# An antibody Fv against bacterial 2-C-methyl-D-erythritol 2,4-cyclodiphosphate synthase

Target: MRIGYGYDVHPLGPGRKLILGGIEIPHDKGLLGHSDSDVLVHAVCDALLGAMGEGDLGRHYPSSDQRYKDISSLTLLADVAAKLKAKGYRVGNIDTVIVAQAPRLGGYLAAMGKRLAETLGIDAGLVNVKVKSGEGLDAVGNEAGMIAHAVCLIESS

Starting Fv, numbered sequentially along each chain: VH: QVQLVQSGGGVVQPRRSLRLSCAASGFTFSRSFMHWVRQAPGKGLEWVAVILAFFGTTYYADSVKGRFTVSRDNSKNTLYLQMNSLRAEDTSVYYCARVDEEAIVRGGGIAGLDTWGQGTLVTVSS VL: QPVLTQPPSASGSPGQRVTISCSGSSSNIGSNKVNWYQQLPGTAPKLLIYSDNKRPSGVPDRFSGSKSGTSASLAISGLQSEDEAVYYCAAGDFGSPSFVVFGGGTKLTVL

Predicted complex (target, then binder):
């Protein structure tokens, strides 16, 4: 068994859709970046790559590459899932947390977990998505950005 | 309209080579996973190879590994299968098939082959 | 030999319901989503069901899929003459280098 950990942060800004865990969420701001900037999917990708010893997303999908502009981050996760299979691994489970002040995300967490599981080709019960507020205390608490953490277990197939 | 149009088949002798082509239109080819699947006469479907959407990483069935090479040219929206050291058991109809980015987004994963080419017959015969 | 086991044939009369079984193992159906393909005579396969039980746009709701444990089933209700085809189940398999493993196919005859 091997463990992996992923962390990602993106600033919030106008003019972008808010996409988290592959789910579009109504909000007047979205996460900024080169892809659709889905901070949760990116954290999961980095956790899985880390568990495989393959570095992180930046190594495999450079932001300087125009092919990735505004793509769905779920497509990146599908690529990572294929790499996992090719190395003889399967996902054991995945646990995640989104740190965000607004909007309220509680009603979307199950859909995010289901979408992640569907993309990875695993049972939805193996993926957990949690949310914590910024408590009004920092850049996240002031709605300047969002953070995601992911931990995974992978097993030899 | 999403379309995969295949070409390049025919009759070849054992140990020779052949290249199959699959021309794509109506979708963003560079963002699609592309597969090759074959069907021997009167038999079922057998997965042959996949090329990933972004880095062009390739994976093969054991029966063809080391002999077949899949590649893509995103500037021409074309998928290729180079088949070397052909054997009689490679005789099949070869299909290219895609996994669309939208299908992945909706939770179909990389194994949902949502669009297929028309098929190209390869006959390996003395 | 096919990794997933299907009956080689099935039949039904117009208007009847037919089910086609697909049996696998923990490394394929037990851990992966199941897809179904329809192959009409002389044509390429067509995606009929994906992710165990979802239909692509354009597939009638009389086609449905289900999964339990290491087995999957395709149900066709209101059987029509145009349903005469070969049906394949498919899944990923973490015990195989193959990204997709297929059943042997079930030839459906409409009587």
């Amino acid at each position: 068994m091997r463990i992996g950990y992923g962390y990602d942060v993106h600033p919030l800004g106008p003019g972008r859709k808010l996409i988290l865990g592959g789910i579009e969420i109504p909000h007047d701001k979205g996460l900024l970046g080169h892809s659709d900037s889905d901070v949760l999917v990116h954290a999961v990708c980095d956790a899985l790559l880390g568990a495989m010893g393959e570095g992180d997303l930046g190594r495999h999908y450079p932001s300087s590459d125009q092919r990735y502009k505004d793509i769905s981050s779920l497509t990146l996760l599908a690529d990572v899932a294929a790499k996992l299979k090719a190395k003889g691994y399967r996902v054991g489970n995945i646990d995640t947390v989104i740190v965000a002040q607004a909007p309220r995300l509680g009603g979307y967490l199950a859909a995010m977990g289901k979408r992640l599981a569907e993309t990875l080709g695993i049972d939805a019960g193996l993926v957990n998505v949690k949310v914590k507020s910024g408590e009004g205390l920092d850049a996240v608490g002031n709605e300047a950005g969002m953070i995601a953490h992911a931990v995974c277990l992978i097993e030899s197939s | 309209q999403v379309q995969l149009v295949q070409s390049g088949g025919g009759v070849v002798q054992p140990r020779r080579s052949l290249r199959l082509s699959c021309a794509a239109s109506g979708f963003t080819f560079s963002r699609s996973f592309m597969h090759w699947v074959r069907q021997a006469p009167g038999k079922g479907l057998e997965w042959v190879a996949v090329i990933l959407a972004f880095f062009g990483t390739t994976y093969y069935a054991d029966s063809v590994k080391g002999r077949f090479t899949v590649s893509r040219d995103n500037s021409k929206n074309t998928l290729y299968l180079q088949m070397n050291s052909l054997r009689a058991e490679d005789t099949s109809v070869y299909y290219c098939a895609r996994v669309d980015e939208e299908a992945i987004v909706r939770g179909g994963g990389i194994a949902g082959l949502d669009t297929w080419g028309q098929g190209t017959l390869v006959t390996v015969s003395s | 030999q096919p990794v997933l086991t299907q009956p080689p044939s099935a039949s039904g009369s117009p208007g009847q319901r037919v089910t086609i079984s697909c049996s696998g193992s923990s490394s394929n159906i037990g851990s992966n989503k199941v897809n179904w393909y329809q192959q009409l005579p002389g044509t390429a396969p067509k995606l009929l069901i994906y992710s165990d039980n979802k239909r692509p746009s354009g597939v009638p709701d009389r086609f449905s899929g289900s999964k339990s444990g290491t087995s999957a089933s395709l149900a066709i209700s209101g059987l029509q003459s145009e349903d005469e085809a070969v049906y394949y189940c498919a899944a990923g398999d973490f015990g195989s280098p193959s990204f997709v493993v297929f059943g042997g196919g079930t030839k459906l005859t409409v009587l």

All structures and binding outcomes here are computed predictions, not laboratory measurements.

## The helices around target D79 and E118

The first variant pairs heavy A53→P with light K33→P and is predicted to boost binding greatly over the starting design. In CDR-H2, the proline rests against target D79, which alanine only grazes. In CDR-L1, a lysine with no steady partner gives way to a proline that meets target E118. Heavy L52 and T57 also reach target K83. The prolines may stiffen their loops in a useful shape, though neither can be credited alone. This variant becomes the current lead.

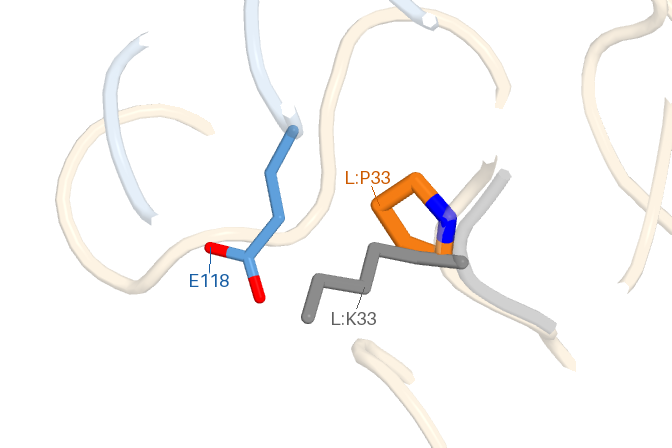
Light K33→P near target E118, with the old binder laid onto the new pose, the old side chain gray, the new one orange and the target blue. The close-ups each come from a single predicted structure, whose polar contacts are dashed; the text follows the consensus of the predictions, so the two can differ.

Heavy P53→H with heavy V105→R is expected to reduce affinity sharply. Histidine loses the proline's close fit against target D79, and heavy F55 loses its backbone hydrogen bond there. The CDR-H3 arginine keeps the backbone bond to target R115 and adds contact with target S72, so the histidine is the likelier cause. Neither mutation is kept.

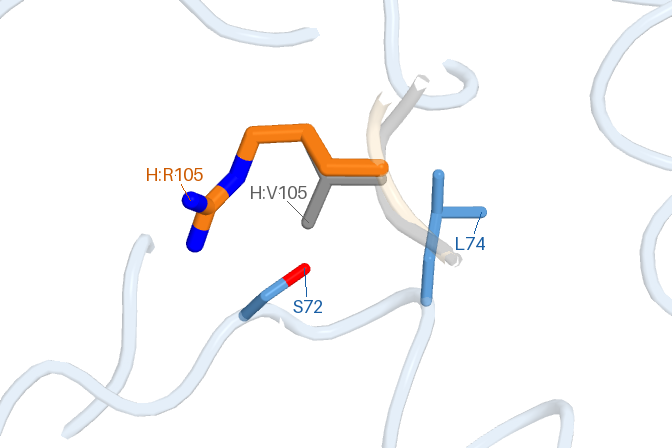
Heavy V105→R beside target S72 and L74.

## CDR-H1 and the edges of the site

Combining heavy F33→Y with light S31→W is predicted to diminish binding greatly. In the current lead, heavy F33 lies against target A78 and D79, and light S31 against target I122 and D123. Larger side chains might crowd either spot, but the variant cannot be placed reliably, so its contacts offer no explanation. It is dropped.

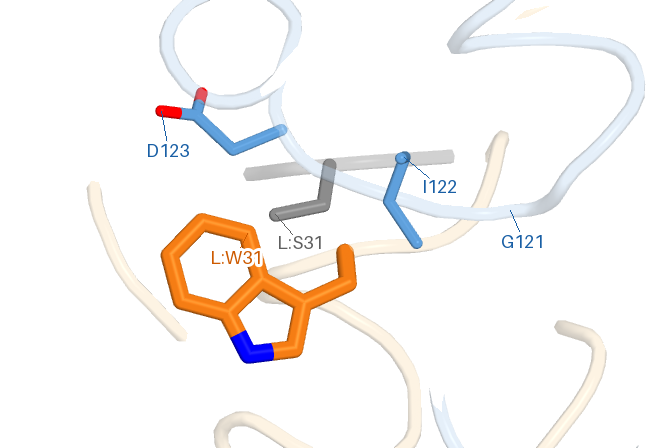
Light S31→W beside target G121, I122 and D123.

A variant with heavy R31→W, T57→Y and E101→H is expected to reduce affinity substantially. Heavy R31 hydrogen-bonds to the backbone of target R67 and K69, and tryptophan keeps only the former bond. In CDR-H3, histidine gives up the glutamate's hydrogen bonds to target S72 and T75. Tyrosine preserves the threonine's bond to target K83, which suggests that the cost lies mainly in the other mutations. The current lead stands.

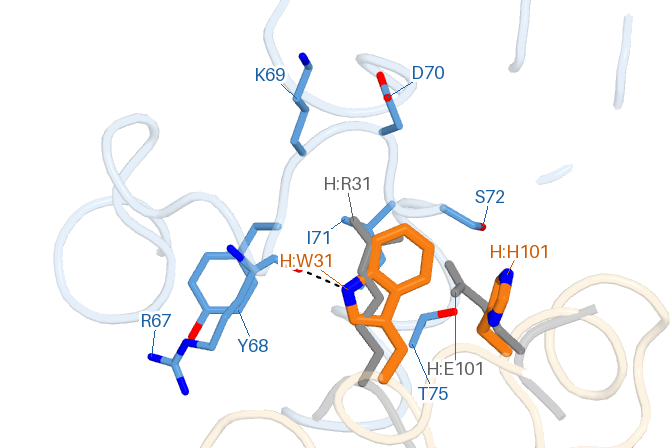
Heavy R31→W and E101→H with target R67 through S72 and T75.

Heavy R31→N with light S98→A is predicted to diminish binding. The shorter asparagine loses the arginine's hydrogen bonds to the target loop and only brushes target I71. In CDR-L3, serine and alanine alike sit at the fringe of target K85, so lost reach at heavy position 31 is the more plausible explanation. Both mutations are discarded.

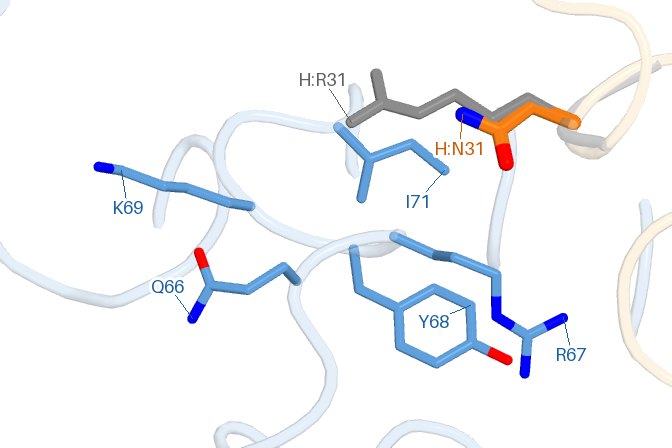
Heavy R31→N near target R67, K69 and I71.

## CDR-H2 and neighboring loops

Together, heavy F54→V and light S31→T are expected to reduce affinity. The heavy F54 ring nestles among target Y61, Y68, I71, T75, L76 and D79, whereas valine reaches only the tyrosines and probably underfills this largely hydrophobic patch. Light T31 has a backbone hydrogen bond with target I122 but lacks the serine's contact with target D123. The current lead is unchanged.

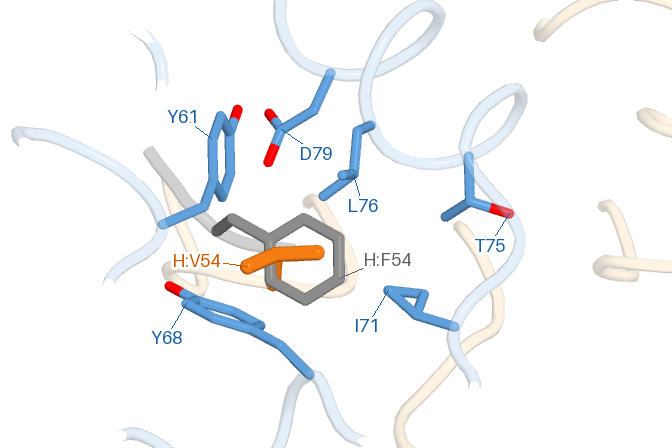
Heavy F54→V among target Y61, Y68, I71, T75, L76 and D79.

The next variant, heavy R31→K with heavy G107→Q, is predicted to diminish binding sharply and is not kept. Lysine retains the charge and the bond to the backbone of target K69, but loses target R67 and I71. Arginine's broad hydrogen-bonding group may therefore matter beyond its charge. The CDR-H3 glutamine, like the glycine, hardly meets the target, though it could restrict the loop's shape.

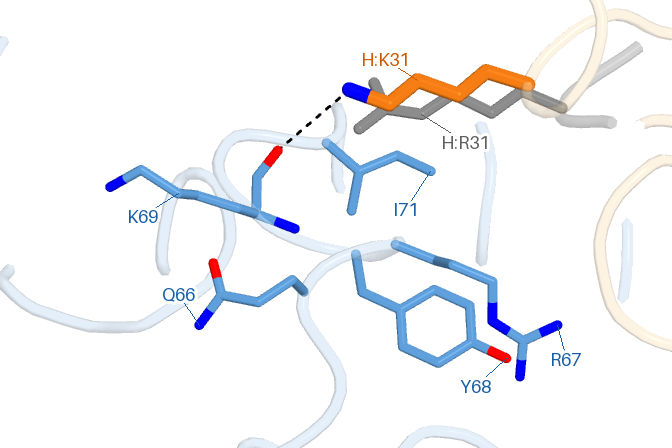
Heavy R31→K near target R67, K69 and I71.

Pairing heavy L52→I with light F99→P is expected to reduce affinity greatly. Isoleucine stays against target A82 but trades target K83 for D79, and heavy T57 also loses target K83. In CDR-L3, proline makes no lasting contact where phenylalanine covers target A82 and K85. Either mutation could loosen the hold on this helix, and neither is carried forward.

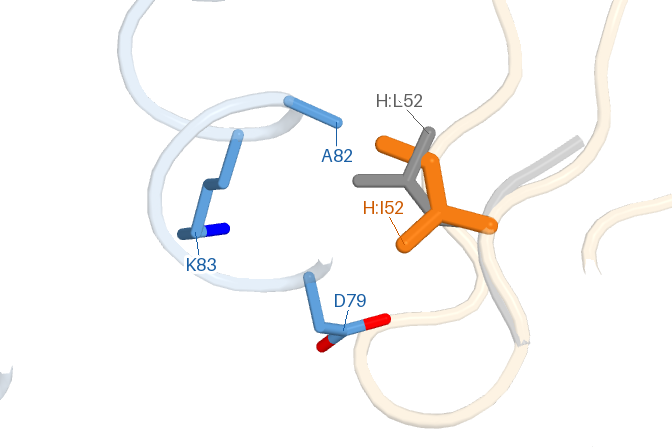
Heavy L52→I beside target D79, A82 and K83.

Heavy R31→N, now with heavy Y59→E and I110→V, is predicted to diminish binding. Asparagine again forfeits the bonds to the target backbone, and glutamate scarcely reaches target A86, a nonpolar surface that probably suits the tyrosine ring better. The CDR-H3 valine sits more closely against target A78 than isoleucine does, apparently without compensating. The current lead stays.

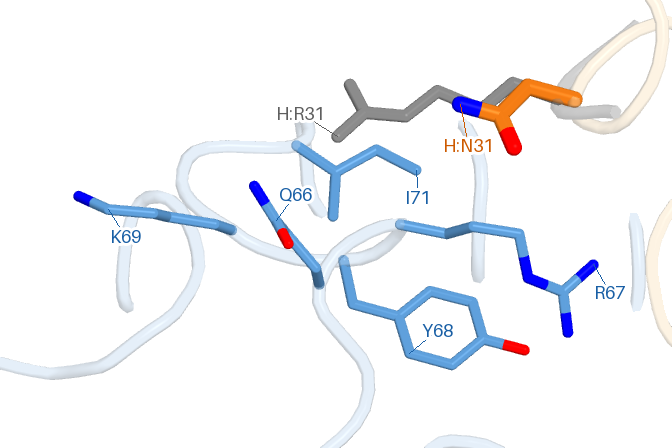
Heavy R31→N with target Q66 through K69 and I71.

## CDR-H3, CDR-L3 and the central helix

Heavy I104→L plus light S96→E is expected to reduce affinity. Leucine keeps the contacts with target L74 and A78, and glutamate keeps the backbone hydrogen bond to target K85. Elsewhere, light N32 loses its bond to target G121, but the contacts at the mutated sites do not explain the result. The variant is set aside.

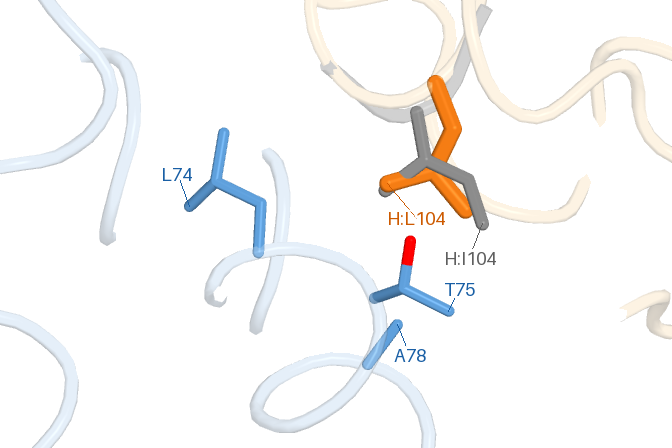
Heavy I104→L beside target L74, T75 and A78.

Mutating light N32→S and light F99→D is predicted to diminish binding substantially. Serine is too short, it seems, to keep the asparagine's hydrogen bond to the backbone of target G121. Aspartate forms a salt bridge with target K85 but loses the ring's contact with target A82. An added charge pair appears not to repay these losses, and the current lead remains.

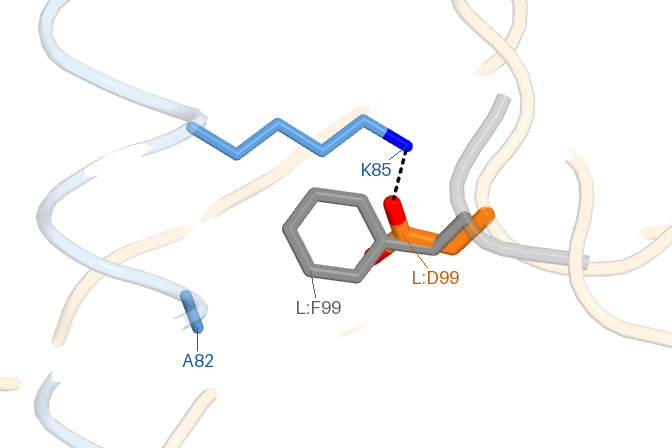
Light F99→D beside target A82 and K85.

## The tip of CDR-H2

A variant carrying heavy F55→L and light N32→I is expected to reduce affinity sharply. Heavy F55 spans target L49, H60, D79, V80 and K83, while leucine only skims part of that surface and loses the backbone bond to target D79. Isoleucine still touches target G121, but its side chain cannot hydrogen-bond. Both losses plausibly contribute, and neither mutation is retained.

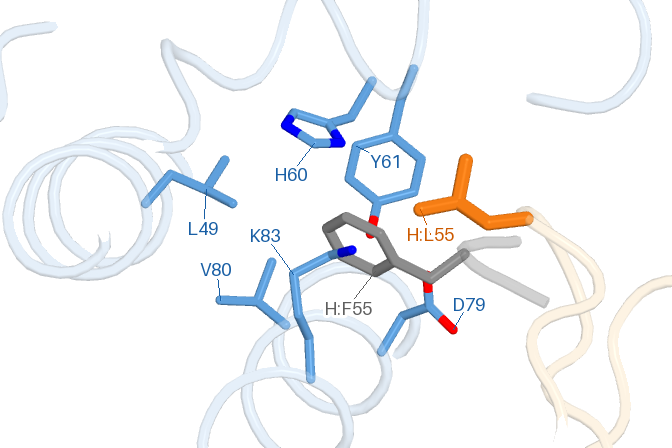
Heavy F55→L among target L49, H60, Y61, D79, V80 and K83.

Heavy F54→S with heavy R106→I is predicted to diminish binding greatly. No dependable pose emerges, so the new contacts are unknown. In the current lead, heavy R106 only grazes target R115, which makes removal of the well-embedded heavy F54 ring the stronger suspect. The variant is dropped.

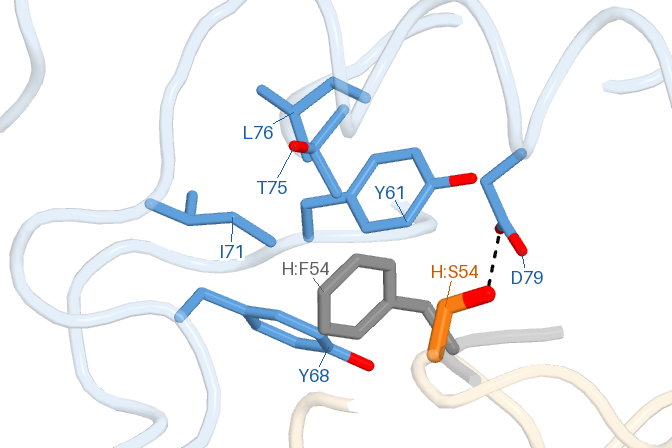
Heavy F54→S among target Y61, Y68, I71, T75, L76 and D79.

## The light-chain edge near target R90 and G121

Heavy A103→S with light F94→D is expected to enhance affinity. In CDR-L3, a loosely placed phenylalanine becomes an aspartate that lies against target R90, plausibly drawn by its positive charge. Heavy position 103 makes no steady contact before or after, but an indirect effect is possible, since the contacts of heavy E101 and I110 shift. This variant becomes the current lead.

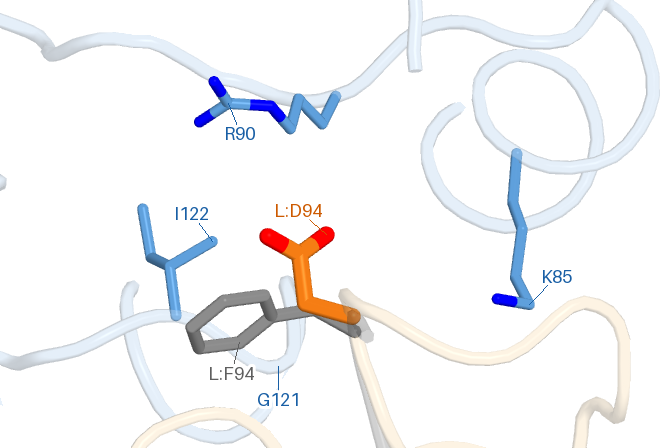
Light F94→D near target K85, R90, G121 and I122.

Adding heavy L52→G, heavy G112→L and light N32→Q is predicted to boost binding further. Glycine gives up the leucine's contacts with target A82 and K83, heavy position 112 stays off the target, and glutamine preserves the bond to target G121. These contacts alone do not explain the gain. The loops may settle differently, as heavy F55 gains target Y61, heavy T57 meets target A82 and heavy E101 regains its bond to target T75, although other hydrogen bonds disappear. All three mutations are kept.

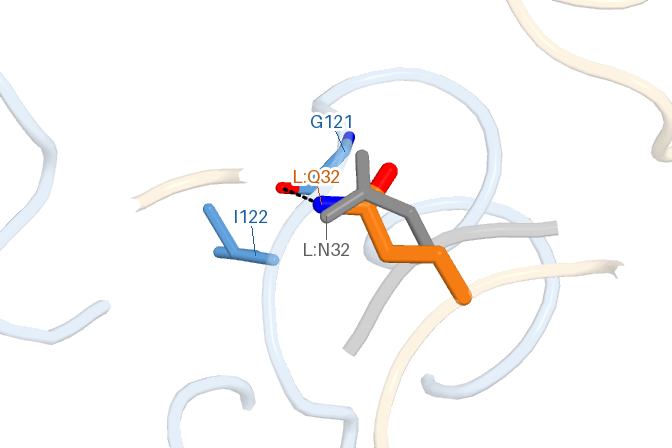
Light N32→Q beside target G121 and I122.

## The whole interface

The last variant is the best overall and is expected to enhance affinity greatly over the start, with a confidently modelled interface. It carries heavy L52→G, A53→P, A103→S and G112→L, and light N32→Q, K33→P and F94→D.

Final Fv: VH: QVQLVQSGGGVVQPRRSLRLSCAASGFTFSRSFMHWVRQAPGKGLEWVAVIGPFFGTTYYADSVKGRFTVSRDNSKNTLYLQMNSLRAEDTSVYYCARVDEESIVRGGGIALLDTWGQGTLVTVSS VL: QPVLTQPPSASGSPGQRVTISCSGSSSNIGSQPVNWYQQLPGTAPKLLIYSDNKRPSGVPDRFSGSKSGTSASLAISGLQSEDEAVYYCAAGDDGSPSFVVFGGGTKLTVL

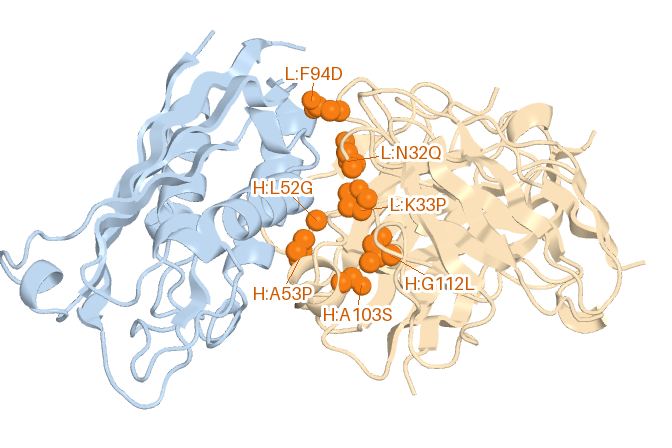
The final complex, with the target pale blue, the binder pale orange and side chains that differ from the start as orange spheres.

The predictions favor nonpolar cover on and beside the target helix from L74 to A86. Phenylalanines at heavy 54 and 55 and light 99 appear to carry it, supported by heavy F33, Y59 and I104. Prolines at heavy 53 and light 33 are favored as a pair.

At the rim, the predictions favor polar side chains that reach the target backbone: arginine at heavy 31, glutamate at heavy 101 and an amide at light 32. Aspartate at light 94 complements target R90, forming a salt bridge in the final model.

Because the mutations come in groups, these preferences are inferences. They argue against shrinking the central aromatics, trading light F99 for a charge, or replacing the rim's hydrogen-bonding side chains with ones that lose their partners, even in a swap as mild as arginine to lysine.